Substitutions in an antibody Fv against DNA polymerase subunit beta

The target was DNA polymerase subunit beta from Bacteroidota, possibly a single domain of it: MTTKQNILATLKLHKPELLRFGVQNVGLFGSYSRNEQSSKSDIDLLIDFVPEKENFDNYMAVYDIFENIFKNEKIEVVTKNGLSPYIGPKILNEVMYV

The starting antibody Fv, with its heavy (H:) and light (L:) chains each numbered sequentially, was: VH: EVTLKESGPALVKPTQTLTLTCTFSGFSPSTNKVLDGWIRQPPGKALEWLANILSPNSEYYNPSLKNRLTISKDTSKNQVVLTMTNMDPVDTATYYCARRPKDEEPVWGQGTMVTVSS VL: DIQMTQSPSSLSASVGDRVTITCLASEDIDKYLAWYQQKPGKAPKLLIYAADNLASGVPSRFSGSGSGTDYTLTISSLQPEDFATYYCQQYPPTRYTFGGGTKVEIK

In silico complex, binder last:
């Protein structure tokens, strides 16, 4: 189980790699962003693709990058453009961008 | 190899809400590296995409259906659910679920016919 | 949203004919295009993915080509089992868009 600070530092370090796949912004939300995580918590990541690069292949490439840098952690990767109108505002209010 | 099966009512009255469930069974290397979705086909007409889901909070909808659709995913039950409100006779169609895994060919269910009539 | 214009809407052909079906995208889709075959009462079957890659178990008489906005499915020598409806599909991470279909009928 890692910390909010470690996650944010790791995301910032890998931001150039994510940009190559079209991710212009990345942030942390959920229990880790609130320091309320347990051993069963997912690392919840919000990614914002440039429109012309938002496709399944790039999503999966980014997902694989996250799996590699957060080994042995459960991750959930949410796209900004896919946010539901009902829960999206809560995520956007809470997200910590790097 | 994964198998998909659609389930839900065969007959729905106008104005009612349709709920369709896609159940995944069999071996899958990863259920979190997939794009799941729903497509329908009115009798004798073209395929029409309805909705896709990447993760529980990354959902994409056909804009022509004006917020009538909700897609959700329950990974603990290996299910993807579609809800469509305010059904009308023009919504009579065969409804398919489909999964596109990372680096694999898409898999379709066999489809379920939904008739909307009084 | 991307629009897919498929032509022709139907065609009649004989066994052994070369058949060409086209699909035009409203914007550059960078080869994120699939071709499907559908027979009555059956789910669509994938033929071609990424514009020009043959799907598993699909006969070599099927081929895809194109880039940008213009894509083509070719059947080099039509067989009796190829009489079906063919759909192009753009497959982005967020949306699918199908063409209107091309019904290939026996002459």
């Amino acid at each position: 189980m890692t910390t909010k600070q470690n996650i944010l530092a790791t995301l910032k370090l890998h931001k150039p790699e994510l940009l190559r796949f079209g991710v212009q912004n990345v942030g942390l939300f959920g229990s880790y962003s609130r320091n309320e995580q347990s051993s069963k918590s997912d690392i919840d990541l919000l990614i914002d693709f440039v429109p012309e690069k938002e496709n399944f292949d790039n999503y999966m490439a980014v997902y694989d990058i996250f799996e590699n840098i957060f080994k042995n952690e459960k991750i959930e990767v949410v796209t900004k453009n896919g946010l539901s109108p009902y829960i999206g505002p809560k995520i956007l209010n809470e997200v910590m961008y790097v | 190899e994964v198998t998909l099966k659609e389930s839900g009512p065969a007959l729905v009255k106008p104005t009612q809400t349709l709920t369709l469930t896609c159940t995944f069974s069999g071996f899958s290397p990863s259920t979190n590296k997939v794009l799941d979705g729903w497509i329908r086909q009115p009798p004798g007409k073209a395929l029409e995409w309805l909705a896709n889901i990447l993760s529980p909070n990354s959902e994409y909808y056909n804009p022509s259906l004006k917020n009538r659709l909700t897609i959700s995913k329950d990974t603990s039950k290996n299910q993807v659910v579609l809800t469509m409100t305010n059904m009308d006779p023009v919504d009579t169609a065969t409804y398919y679920c489909a999964r596109r895994p990372k680096d694999e060919e898409p898999v379709w269910g066999q489809g379920t016919m939904v008739t909307v009539s009084s | 949203d991307i629009q897919m214009t498929q032509s022709p809407s139907s065609l009649s052909a004989s066994v052994g004919d070369r058949v060409t079906i086209t699909c035009l995208a409203s914007e550059d889709i960078d080869k994120y295009l699939a071709w499907y075959q559908q027979k009555p009462g059956k789910a669509p079957k994938l033929l071609i993915y990424a514009a020009d890659n043959l799907a598993s178990g699909v006969p070599s008489r099927f081929s895809g080509s194109g880039s940008g906005t213009d894509y083509t499915l070719t059947i080099s020598s039509l067989q009796p089992e190829d009489f079906a409806t063919y759909y192009c599909q753009q497959y982005p991470p967020t949306r699918y868009t199908f063409g209107g279909g091309t019904k290939v009928e026996i002459k």

All structures and effects on binding described here came from computation rather than measurement.

The first design carried H:K33R in CDR-H1, and its predicted affinity was about the same. Like lysine, arginine formed salt bridges with the target's helical residues Asp64 and Glu67 and lay against Met60, although it lost the contact with Tyr63. The larger cation offered no evident advantage, and lysine stayed.

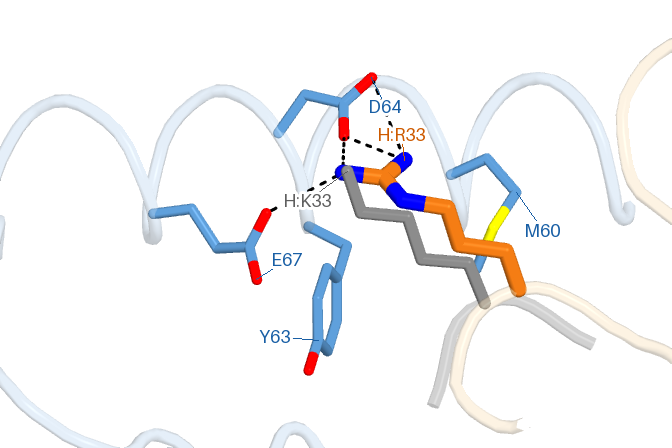
H:K33R beside target Met60, Tyr63, Asp64 and Glu67, with the old side chain in gray, the new one in orange and the target's residues in blue. Dashes in these pictures mark polar contacts in a single prediction; the text follows the consensus of the predictions, so the two can differ.

H:N57R, in CDR-H2, was predicted to strengthen binding. Asparagine had rested against the target's Val78, Ile87 and Ile91. Arginine exchanged the Ile91 contact for one with Phe29 and added salt bridges to Asp44 and Glu76 on the target's strands. Its long aliphatic stem probably suited the nonpolar surface while carrying a positive charge to acids that asparagine had left unpaired. The substitution was kept.

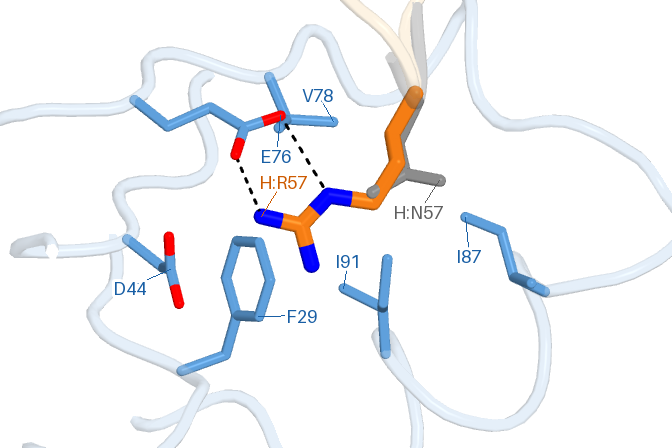
H:N57R among target Phe29, Asp44, Glu76, Val78, Ile87 and Ile91.

At the adjacent position, H:S58N came out ahead in the prediction and was also retained. Serine had hydrogen-bonded to the backbone and side chain of the target's Thr79. Asparagine preserved those bonds, added one to the Gly82 backbone and fitted against Val78, Thr79 and Gly82, suggesting that its longer amide better spanned this strand and loop. Nearby, H:Arg57 gained a backbone hydrogen bond with target Ser84 while losing contact with Val78.

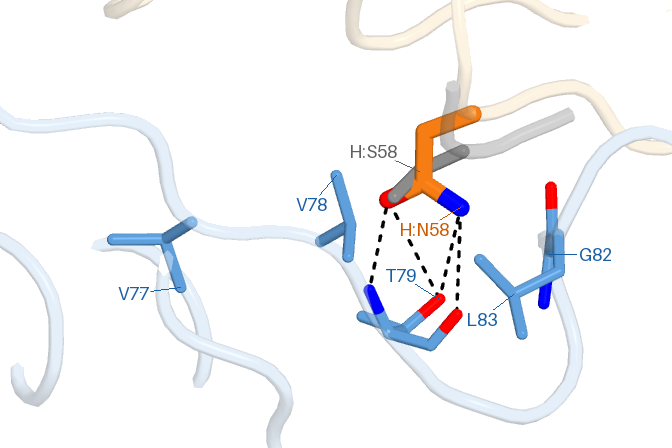
H:S58N with target Val78, Thr79 and Gly82.

The pair H:Y60F/H:P101T underperformed by a wide margin in silico and was discarded. In CDR-H2, phenylalanine still touched the target's Gly82 but lacked the hydroxyl that had bonded to Glu54 and Thr79. Position 101 in CDR-H3 only grazed target Phe56 as either residue, and CDR-L3 lost contacts with Glu54, Asn55 and Phe56. The missing hydroxyl was a plausible cause, but replacing proline could also have altered CDR-H3, and the two effects were not separated.

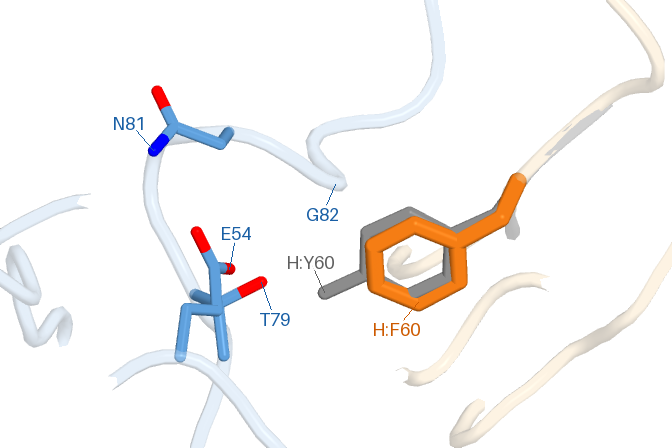
H:Y60F with target Glu54, Thr79, Asn81 and Gly82.

With H:K102Y in CDR-H3, predicted affinity was lower. Lysine had lain against the target's Met60 and formed a salt bridge with Asp64. Tyrosine kept the Met60 contact and reached Phe56, but the added packing apparently could not repay the lost charge pair. Lysine was retained.

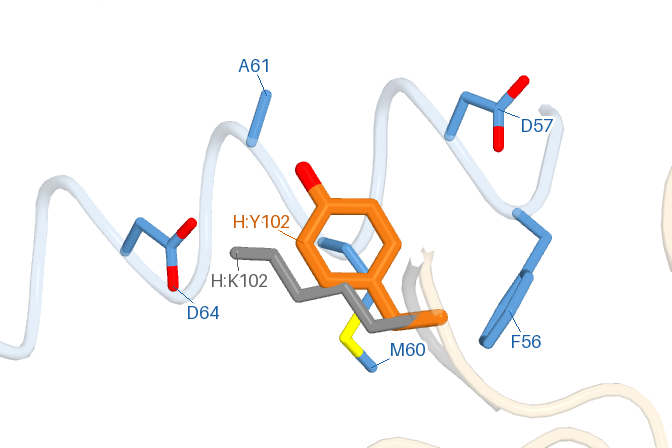
H:K102Y near target Phe56, Met60 and Asp64.

H:V34T/H:N58P was computed to be strongly unfavorable and was dropped. H:Val34 in CDR-H1 had only brushed the target's Phe56, whereas H:Asn58 had bonded to Thr79 and Gly82. The new complex could not be modelled reliably, so its contacts offered no explanation. Proline cannot reproduce the hydrogen bonds of an amide side chain and restricts the backbone, which may have mattered, but neither substitution was tested alone.

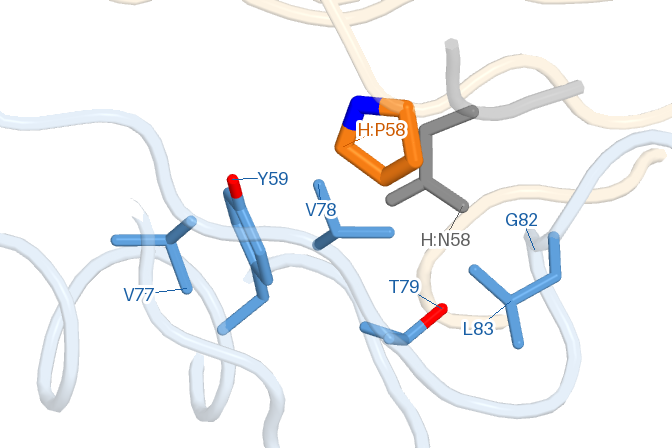
H:N58P with target Val78, Thr79 and Gly82.

In CDR-L3, L:T94I outperformed the best design so far in silico and was carried forward. Threonine had contacted the target's Glu54, while isoleucine settled against Asn55 in the same loop. L:Pro92 gained a backbone hydrogen bond with target Phe56, although L:Tyr32 and L:Pro93 lost some packing. The benefit may have come from a reseating of CDR-L3 as much as from the larger nonpolar side chain.

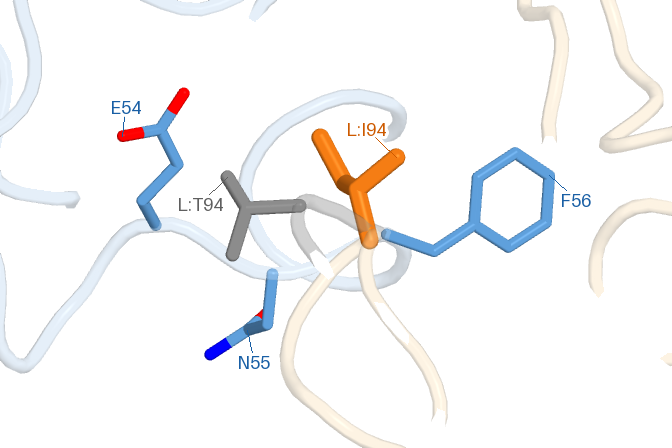
L:T94I beside target Glu54, Asn55 and Phe56.

H:K33N left predicted binding essentially unchanged and was not adopted. In the best design so far, lysine touched the target's Met60 and Tyr63 and paired with Glu67, whereas asparagine kept only the Met60 contact. Together with the arginine result, this suggested that charge here contributed little, perhaps because an exposed salt bridge barely repays the cost of displacing water.

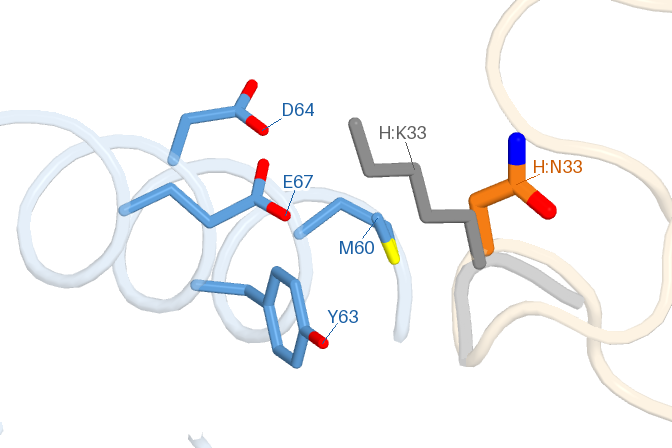
H:K33N with target Met60, Tyr63, Asp64 and Glu67.

The CDR-H3 substitution H:R100W was predicted to weaken binding greatly. Arginine had both pressed against the target's Phe56 and formed a salt bridge with Asp57. Tryptophan lost the bridge and scarcely reached Phe56, while H:Asn32 lost its hold on target Tyr63. The rigid indole seemed unable to follow the path of the flexible arginine, which stayed in place.

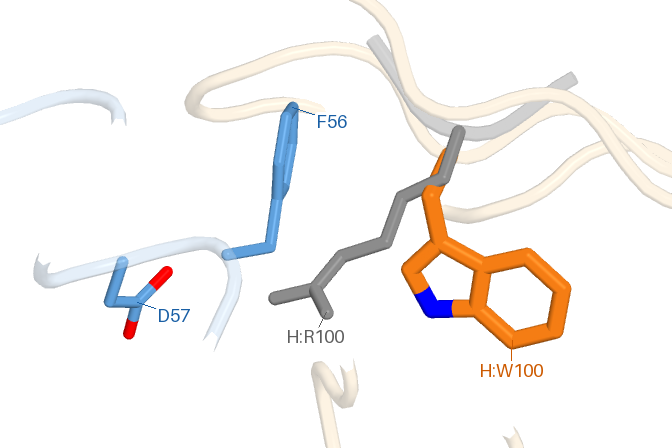
H:R100W next to target Phe56 and Asp57.

H:Y60Q came out far behind in the prediction and was rejected. Tyrosine had hydrogen-bonded to the target's Glu54, Thr79 and Gly82 backbone and rested on Asn81 and Gly82. Glutamine made only glancing contact with these residues, and H:Arg57 and H:Asn58 also lost hydrogen bonds to the target's backbone. Read alongside the phenylalanine design, this suggested that the site needed both a ring and a hydroxyl held at its tip.

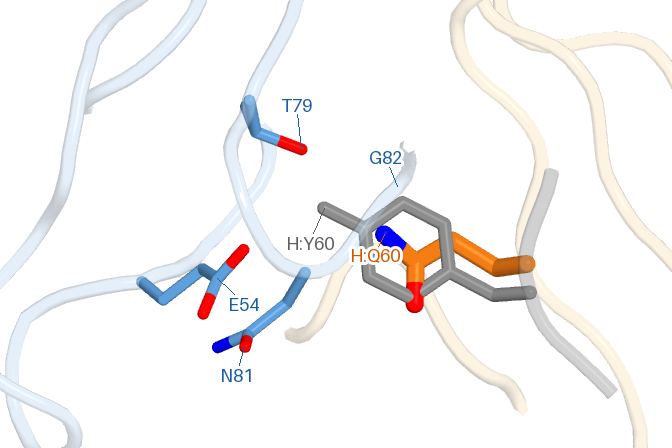
H:Y60Q among target Glu54, Thr79, Asn81 and Gly82.

L:P93T made no appreciable difference to predicted affinity, so proline remained. Both residues merely skimmed the target's Glu54 and Asn55. The neighboring L:Pro92 lost its Asn55 contact and its backbone bond to Phe56 without an evident penalty, a reason not to give that bond much of the credit for the earlier gain with L:T94I.

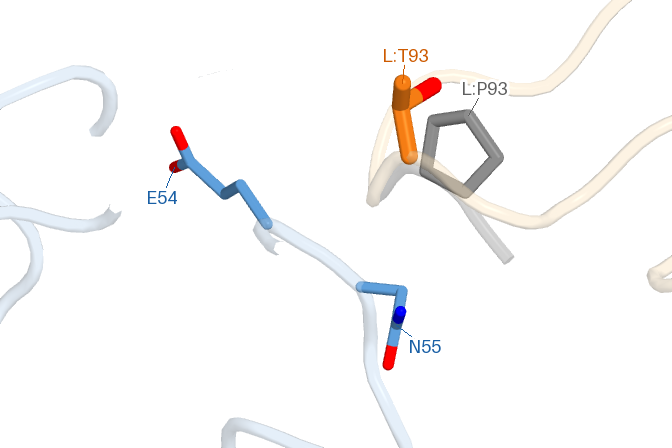
L:P93T beside target Glu54 and Asn55.

For H:L35F in CDR-H1, predicted affinity was much lower, and leucine was kept. Either side chain contacted the target's Phe56, but with phenylalanine present, H:Leu54 lost its own Phe56 contact and H:Arg57 lost its salt bridge to Glu76. The bulkier ring probably crowded a closely fitted site and displaced other parts of the interface. A new contact between L:Tyr32 and target Asp57 did not make up the difference.

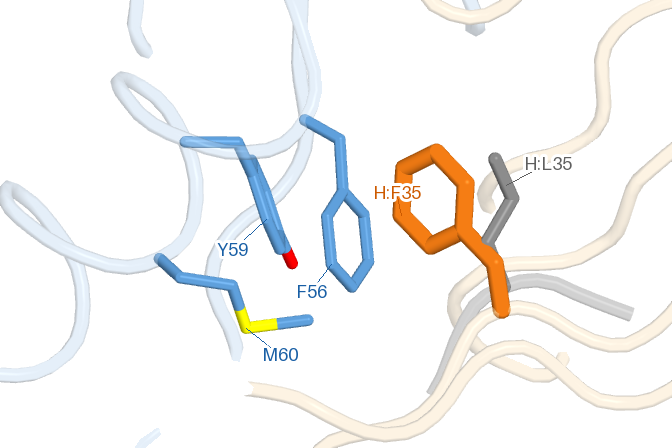
H:L35F with target Phe56, Tyr59 and Met60.

H:L54I/L:P93L was computed to be favorable, and both substitutions were carried forward. In CDR-H2, isoleucine preserved leucine's packing against the target's Phe56 and Tyr59. In CDR-L3, leucine replaced proline's marginal contact with packing against Glu54 and Asn55 and a backbone hydrogen bond to Glu54. L:Asp30 also gained a salt bridge with target Lys53. Removing proline frees a backbone NH and relaxes a loop, which may have allowed this closer fit, although the gain could not be assigned to either substitution alone.

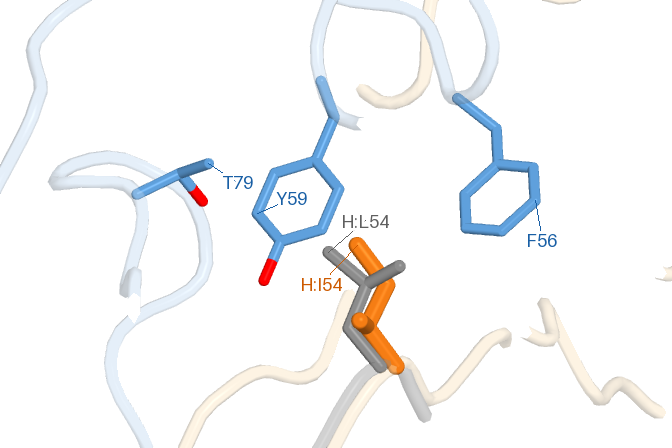
H:L54I near target Phe56, Tyr59 and Thr79.

The design with H:K33L/H:R100H underperformed in silico and was set aside. Leucine gave up lysine's contacts with the target's Met60 and Glu67 and lay against Phe56, Tyr59 and Tyr63. Histidine still touched Phe56 but lost the salt bridge to Asp57, and H:Asp103 came close to the like-charged target Asp64. Because position 33 had already tolerated losing its charge, the shorter, mostly neutral histidine was the likelier cause, though it was not isolated.

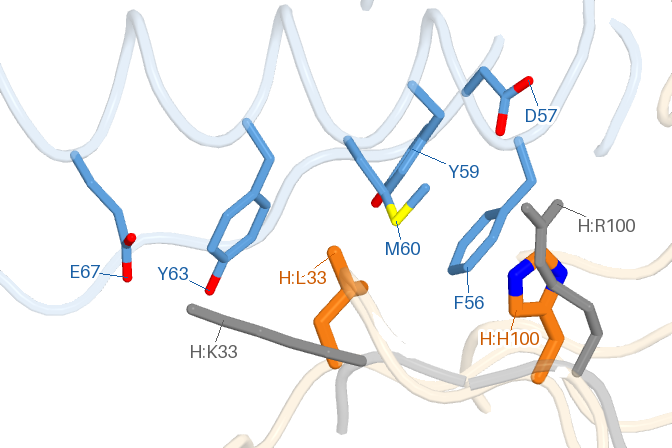
H:K33L/H:R100H with target Phe56, Asp57, Tyr59, Met60, Tyr63 and Glu67.

H:R100Y fell far behind the best design so far in the prediction and was not kept. Tyrosine hardly touched the target's Phe56 and could not replace the salt bridge with Asp57. H:Ile54 also lost contact with Phe56, and L:Asp30 with Lys53. Every ring tried at position 100 had forfeited the Asp57 pairing, which pointed to a need for a long, positively charged side chain.

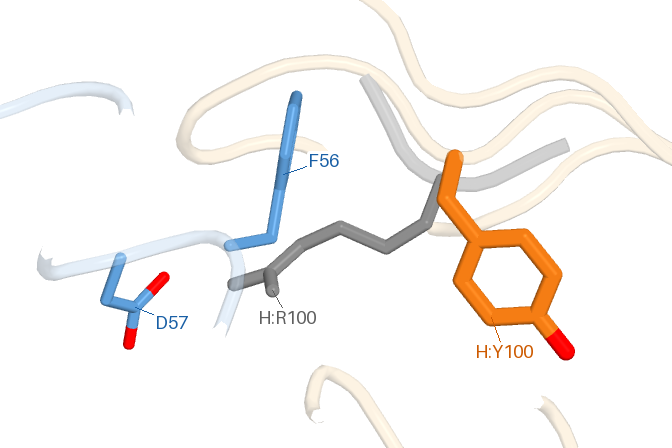
H:R100Y beside target Phe56 and Asp57.

With H:E59M in CDR-H2, the prediction was about level, and glutamate stayed. Both residues made a backbone hydrogen bond with the target's Gly82 and leaned on Ser84. A position that works mainly through its backbone can often accept quite different side chains, which probably explained this tolerance.

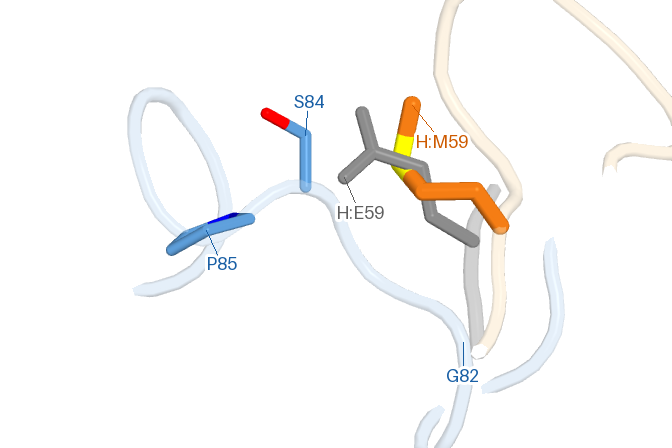
H:E59M with target Gly82, Ser84 and Pro85.

The CDR-L3 charge reversal L:R95D was predicted to weaken binding and was rejected. Arginine had only brushed the target's Pro51 and Glu52, and aspartate made no persistent contact. L:Ile94 lost a contact with target Pro51, and H:Ile54 one with Phe56. Repulsion from this acidic part of the target was possible, but the direct contacts at position 95 did not explain the result.

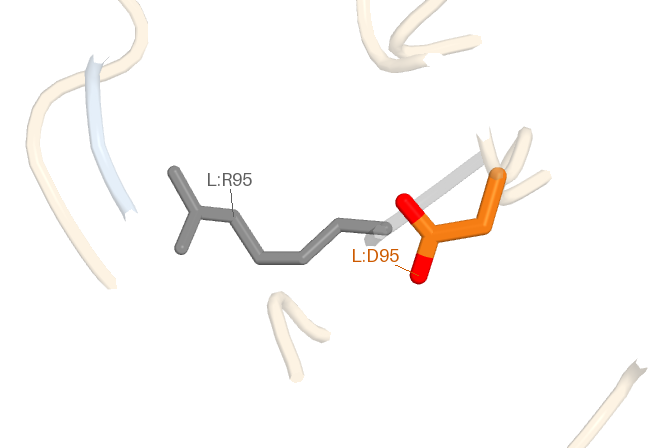
L:R95D, with the old binder laid onto the new pose and no target residue close enough to be drawn.

The best design overall combined H:L54I/H:N57R/H:S58N with L:P93L/L:T94I. Its predicted affinity was far higher than that of the starting Fv, and its interface was modelled with confidence. Its sequence was: VH: EVTLKESGPALVKPTQTLTLTCTFSGFSPSTNKVLDGWIRQPPGKALEWLANIISPRNEYYNPSLKNRLTISKDTSKNQVVLTMTNMDPVDTATYYCARRPKDEEPVWGQGTMVTVSS VL: DIQMTQSPSSLSASVGDRVTITCLASEDIDKYLAWYQQKPGKAPKLLIYAADNLASGVPSRFSGSGSGTDYTLTISSLQPEDFATYYCQQYPLIRYTFGGGTKVEIK

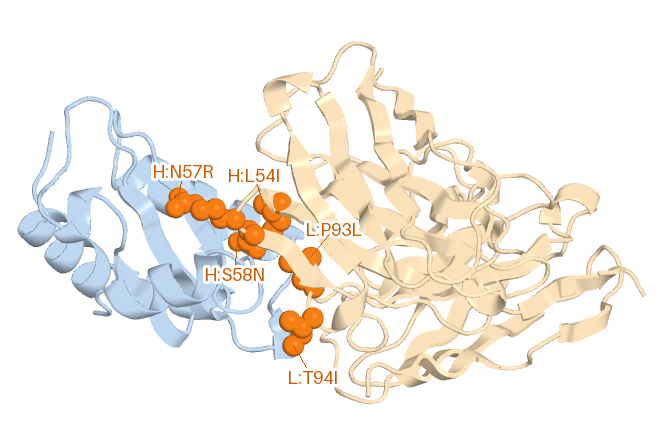
The whole final complex, with the target in pale blue, the binder in pale orange and the side chains that differ from the start as orange spheres.

Against this target, the predictions favored a CDR-H2 that matched the strands and adjoining loop in both reach and polarity. That meant arginine at H:57 for the target's Asp44 and Glu76, asparagine at H:58 for Thr79 and Gly82, and tyrosine at H:60 to bridge Glu54 and Thr79. On the helical surface, they favored aliphatic side chains, H:Leu35 and H:Ile54, against the target's Phe56, with the long cations H:Arg100 and H:Lys102 paired to Asp57 and Asp64. In the light chain, L:Leu93 and L:Ile94 supplied nonpolar packing around the target's Pro51, Glu54, Asn55 and Asn81, although L:Leu93 and H:Ile54 were only introduced together. Positions H:33 and H:59 tolerated the single substitutions tried.

The predictions argued against putting aromatic rings in place of the CDR-H3 cations, enlarging H:Leu35 to phenylalanine, replacing H:Tyr60 or placing an acid at L:95, and less certainly against proline at H:58. The side chains they most consistently favored packed against the target while also delivering a charge or hydrogen bond to a specific partner.